# How a minibinder meets Gp1.2

The starting design is a 92-residue minibinder that lays its fifth strand alongside a strand of its target, Gp1.2, pairing backbone to backbone. Phenylalanines on its fourth strand rest against a target helix and the N-terminal loop.

Target sequence: MGRLYNGNLNDFKAACNRLYQLDFAVIAVEQEGSPNIKATMYLRIEDRTGRIVVQEEIHHCDEDVLYNMCTDWLNRMYDQLKDWK

Starting design: LSEKEIAKLLISAFKKNMSRLKEHVKESLKRAGASPDGIDISKAKVVEVDGNDVVFKVTNDVYIILSLDGNGIFMFIFIPTPGRKHIFNYKL

In silico complex, binder last:
């Protein structure tokens, strides 16, 4: 819980908010890792009817790097989806 | 705005928008596979203020972050479950 508010989370939140401005909701589920097992983020972007527009699964052993990778993916999807609208 | 002024704004927004917050939390709990029964958002406590964010703890299993962004007030609902964290994003 203490890591929910560090700087890596701020960029992740900003990426989610940008997608929301396009009427897309981000849903994220982080599966915790353990020693020798990478953490996994399951990312979904849904439209306002609940339909999955795009999804991704991202793995990394370092949670800070994982959130940065998630943020990068969300920003790329924002760029693609803003053109689609 | 200063951090203290932003926090006052977000705390006020939390109180003013209780019914919308309850609806979003109920939906998020349902999608996370958790029961909304016994969750009382009105008892939430501020546990952190950081820049443009205020973190409200509802229970050990439900956290709400209100965040002031240039496009409005956004919320993130965090629902930890065994081995997982569920994160939902809405605009207030």
């Amino acid at each position: 819980m203490g890591r929910l508010y560090n700087g890596n989370l701020n960029d992740f939140k900003a990426a989610c908010n940008r997608l929301y401005q396009l009427d897309f909701a981000v849903i994220a589920v982080e599966q915790e890792g353990s020693p020798n097992i990478k953490a996994t983020m399951y990312l979904r972007i849904e439209d306002r009817t609940g339909r999955i527009v795009v999804q991704e699964e991202i793995h990394h052993c370092d949670e800070d790097v994982l959130y940065n990778m998630c943020t990068d993916w969300l920003n790329r999807m924002y760029d693609q989806l803003k053109d689609w609208k | 705005l200063s951090e203290k002024e932003i926090a006052k704004l977000l705390i006020s927004a939390f109180k003013k928008n209780m019914s919308r917050l309850k609806e979003h939390v109920k939906e998020s709990l349902k999608r996370a596979g958790a029961s909304p029964d016994g969750i009382d958002i009105s008892k939430a406590k501020v546990v952190e203020v950081d820049g443009n964010d205020v973190v409200f703890k509802v229970t050990n299993d439900v956290y709400i972050i209100l965040s002031l962004d240039g496009n409005g007030i956004f919320m993130f609902i965090f629902i930890p479950t065994p081995g997982r964290k569920h994160i939902f994003n809405y605009k207030l």

All structures and outcomes here are computed predictions, and none has been tested experimentally. Each variant makes a replacement in the binder and is compared with the working design, the best one so far.

## Along the target strands

R31M changes an arginine in the binder's first helix that forms a salt bridge with target E46 but also sits near the like charge of target R44. The replacement is predicted to weaken binding. Methionine rests against target I27, which apparently does not repay the lost salt bridge, even with the repulsion gone.

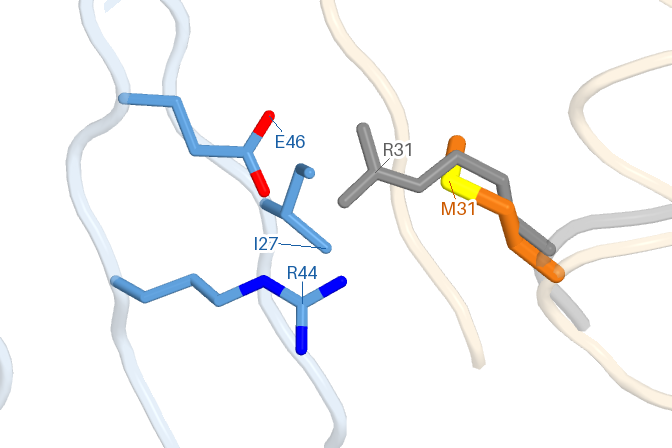
R31M beside target I27, R44 and E46, with the old side chain in gray, the new one in orange and target residues in blue. Each close-up shows one of several predicted models, with close polar atoms joined by dashes; the text goes by what most predictions agree on, which may be fewer bonds.

I87V trims a fifth-strand residue that lies against target A28 and shares a backbone hydrogen bond with it. Predicted binding is reduced. Valine keeps the bond but seems too short to keep the packing, and binder K85 loses its salt bridge to target E30.

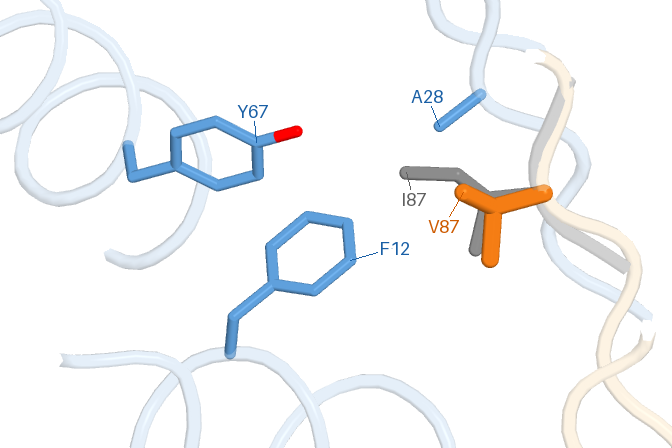
I87V with target F12, A28 and Y67.

## The target helix and the loop before it

G72D adds a side chain on the fourth strand, where glycine makes no lasting target contact. This is predicted to stabilize the complex, and G72D enters the working design. The aspartate hydrogen-bonds to target Q21, while binder D69 gains a hydrogen bond to target N17. These links to the helix's amide side chains probably outweigh the contact that binder N71 loses with Q21.

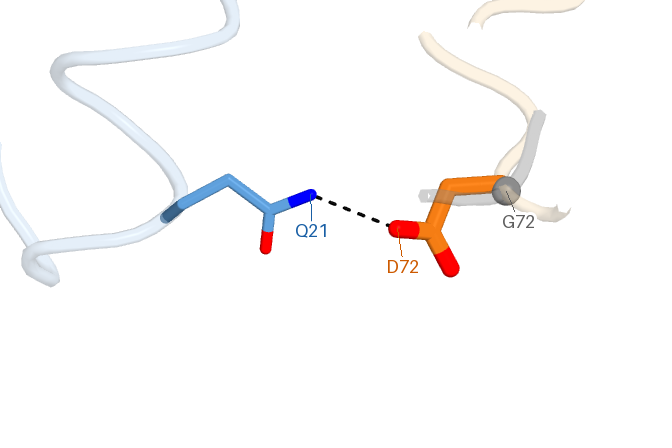
G72D next to target Q21.

E48W puts a large ring on the first strand, where glutamate only grazes target Y5. Predicted binding is essentially unchanged, so E48 stays. Both the tryptophan and binder D50 now lean on Y5, and the contacts do not explain why this brings no benefit.

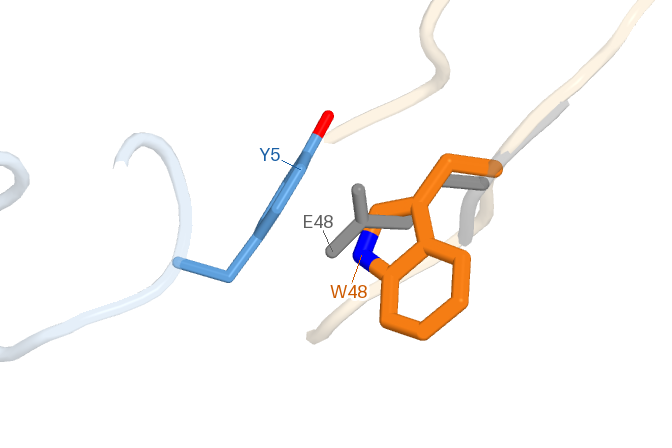
E48W next to target Y5.

D69K reverses the charge of the third-strand residue that hydrogen-bonds to target N17. The complex is predicted to be strongly destabilized. Lysine finds no stable partner, and the bond from binder D72 to target Q21 also disappears. Lysine's side chain cannot accept a hydrogen bond as aspartate's does, which may unsettle this whole polar patch.

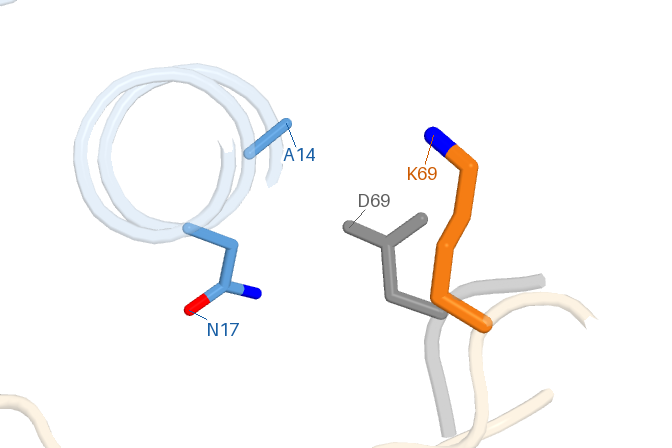
D69K with target A14 and N17.

F78W enlarges a fourth-strand ring nestled against target L4, Y5 and L9. Weaker binding is predicted. Tryptophan keeps L4 but trades the others for target M1 and G2, and binder R84 stops pressing on target Q31. The bigger ring may not fit where phenylalanine sits.

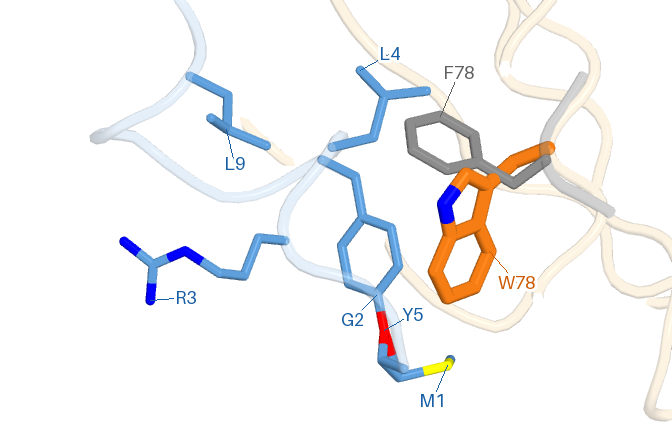
F78W among target M1, G2, R3, L4, Y5 and L9.

On the second strand, D53T replaces an aspartate that forms a salt bridge with target K13. Predicted binding drops. Threonine still hydrogen-bonds to the lysine, but a neutral hydroxyl is probably a poorer partner than a negative charge. Binder F76 also loses touch with target N17.

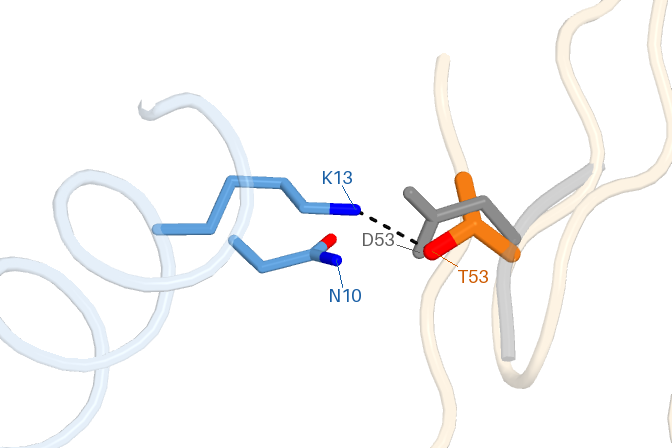
D53T with target N10 and K13.

## The pairing strand and its approach

H86S shrinks a fifth-strand residue that rests on target V29. The change is predicted to destabilize the complex. Serine only brushes target A28 and V29, and binder R84 lets go of target Q31. The histidine ring likely provides cover for V29 that serine cannot.

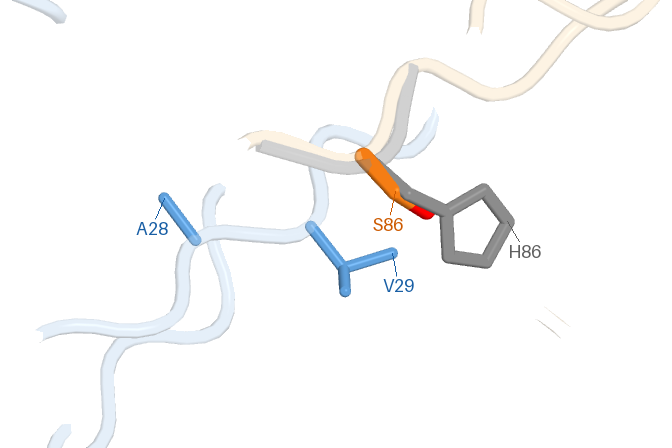
H86S with target A28 and V29.

G83S alters the loop leading into that strand, where the glycine backbone hydrogen-bonds to target Q31 and E32. Binding is predicted to weaken. Serine loses those bonds and merely skims target E30, Q31 and E32, suggesting that the loop has shifted.

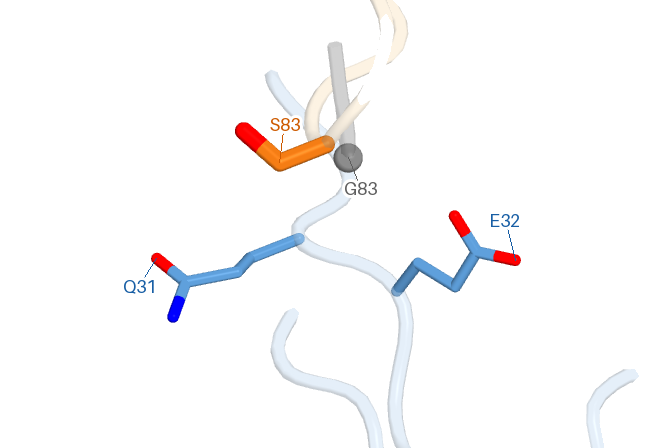
G83S with target Q31 and E32.

N89F replaces a fifth-strand asparagine that touches target C16, hydrogen-bonds to target N17 and pairs with the backbone of target V26. Predicted binding falls sharply. The ring contacts target C16, N17 and Y20, but the hydrogen bonds vanish. Binder F74 also loses target Q21, and binder F76 loses target N17. A bulky nonpolar group seems to remove a polar anchor and disturb its neighbors.

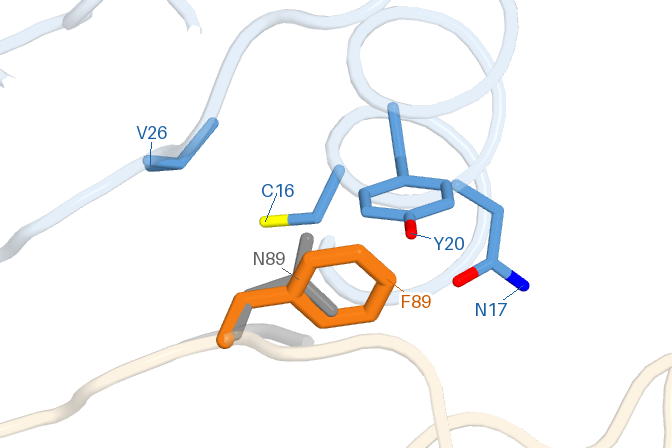
N89F among target C16, N17, Y20 and V26.

R84K keeps the charge of a fifth-strand residue that lies against target V29 and Q31 and hydrogen-bonds to the latter. Predicted binding holds about level, and R84 is retained. Lysine touches only V29, and binder G83 also loses its bond to Q31. The Q31 contacts therefore look dispensable.

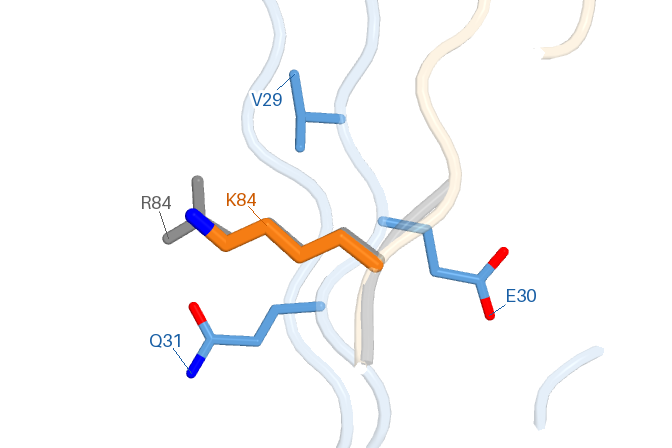
R84K with target V29, E30 and Q31.

## Around the target's N terminus and the interface edges

P80F places an aromatic ring on the fourth strand, where proline has no consistent contact with the target. It is predicted to strengthen binding and joins G72D in the working design. Phenylalanine settles against target R3 and L4. R3 also gains a hydrogen bond from the backbone of binder N60 and a salt bridge with binder D61, while binder K85 gains a hydrogen bond to target Y67. The ring may hold the target's loop where polar partners can reach it.

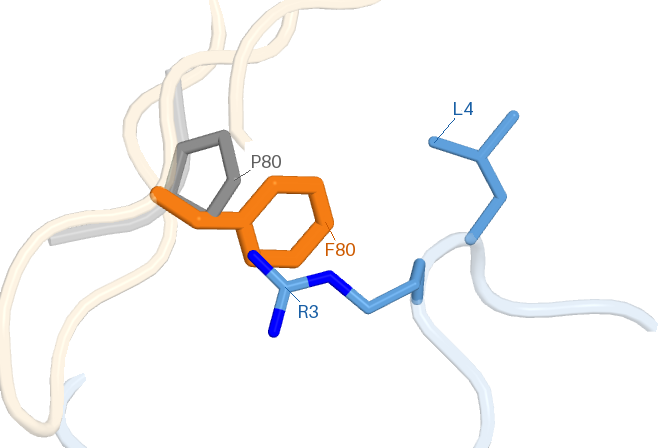
P80F with target R3 and L4.

Y90F removes the hydroxyl from a fifth-strand tyrosine that lightly brushes target Y20. There is no clear change in predicted binding, so Y90 remains. Phenylalanine makes the same glancing contact, suggesting that the hydroxyl contributes little.

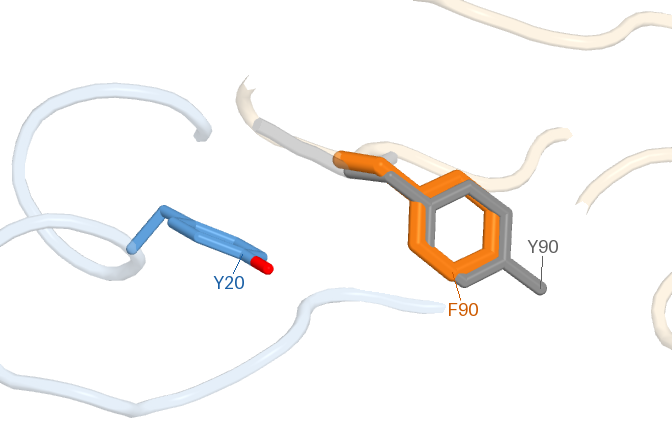
Y90F next to target Y20.

K85R changes a fifth-strand lysine that lies against target E30, pairs with its backbone, forms salt bridges with target E30 and E63, and hydrogen-bonds to target Y67. The complex is predicted to be about as stable as before, and K85 stays. Arginine preserves all of this and also reaches target Y5 and the backbone of target R3. The shared positive charge is probably what matters most.

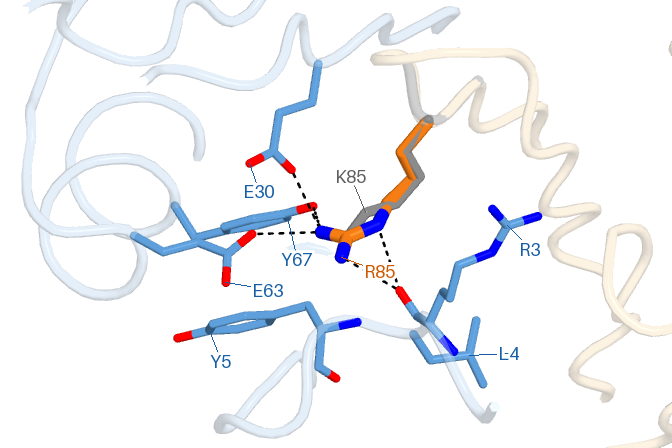
K85R among target R3, L4, Y5, E30, E63 and Y67.

N60D adds a negative charge at a loop position whose backbone hydrogen-bonds to target R3. Predicted binding is about the same, and the replacement is not kept. The bond persists, presumably because it does not depend on the side chain.

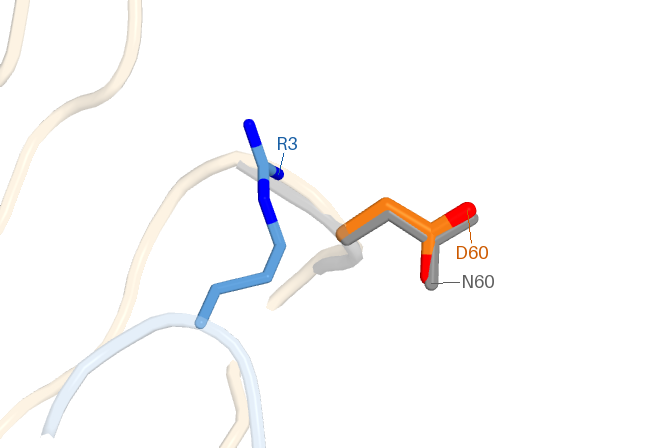
N60D next to target R3.

## Both ends of the pairing strand

N89L puts a nonpolar residue of similar size in place of the asparagine that touches target C16 and hydrogen-bonds to target N17. This variant is predicted to destabilize the complex. Leucine contacts target C16 and Y20 but cannot make the bond. Binder F74, F76 and I87 lose contact with target Q21, N17 and F12, respectively. Leucine and phenylalanine both point to a need for the polar amide, with the ring's bulk perhaps adding to the cost.

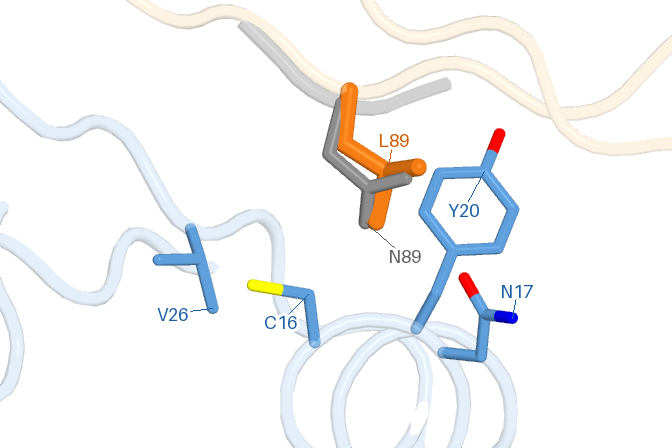
N89L among target C16, N17, Y20 and V26.

G83N replaces the loop glycine, which in the working design pairs with the backbone of target E32. Predicted binding is effectively unchanged, so glycine stays. Asparagine keeps that pairing and adds a backbone hydrogen bond to target Q31. Set beside G83S, this suggests that the E32 bond matters more than glycine itself, though the contacts do not show why serine loses it.

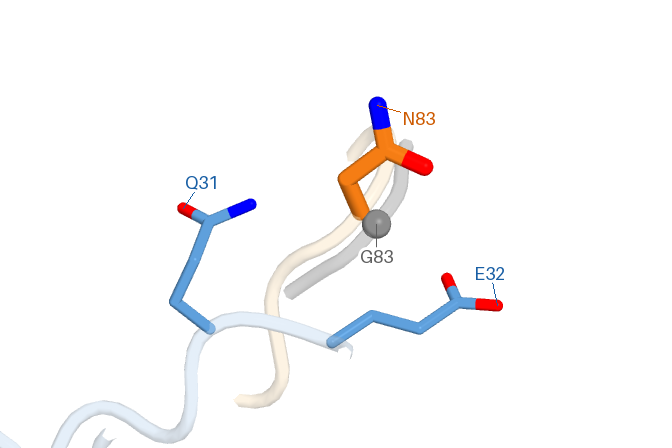
G83N with target Q31 and E32.

## What Gp1.2 wants from a binder

The best design overall is G72D/P80F, with predicted binding greatly improved over the start.

Its sequence: LSEKEIAKLLISAFKKNMSRLKEHVKESLKRAGASPDGIDISKAKVVEVDGNDVVFKVTNDVYIILSLDGNDIFMFIFIFTPGRKHIFNYKL

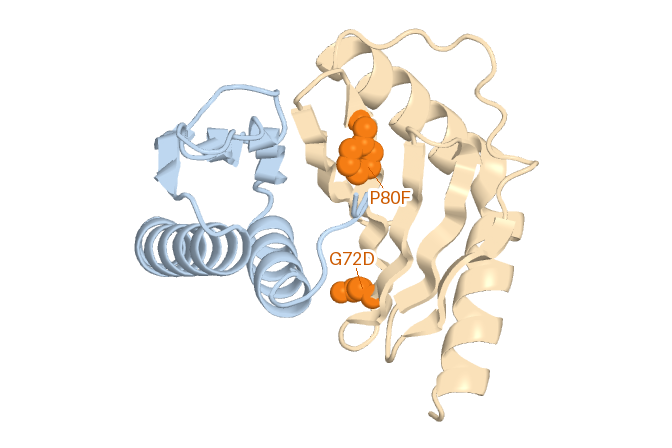
The whole final complex, with the target in pale blue, the binder in pale orange and side chains that differ from the start as orange spheres.

The predictions favor a binder that pairs its backbone with target A28, E30 and E32. Along that edge, they prefer enough side chain to cover the target strand, as binder H86 and I87 provide. Either lysine or arginine serves at position 85, facing target E30 and E63, and binder R31 is preferred to methionine opposite target E46.

Against the target helix, the favored surface surrounds binder F74 and F76 with polar partners: aspartate at 53 for target K13, aspartate at 69 and asparagine at 89 for target N17, and aspartate at 72 for target Q21. At the target's N-terminal loop, phenylalanine is favored at binder positions 78 and 80.

The predictions argue most strongly against lysine at 69 and an aromatic ring at 89. They also disfavor leucine at 89, tryptophan at 78, threonine at 53, smaller residues at 86 and 87, and a change at 83 that breaks the backbone pairing. Added nonpolar contact is not expected to make up for a well-placed polar bond on this surface.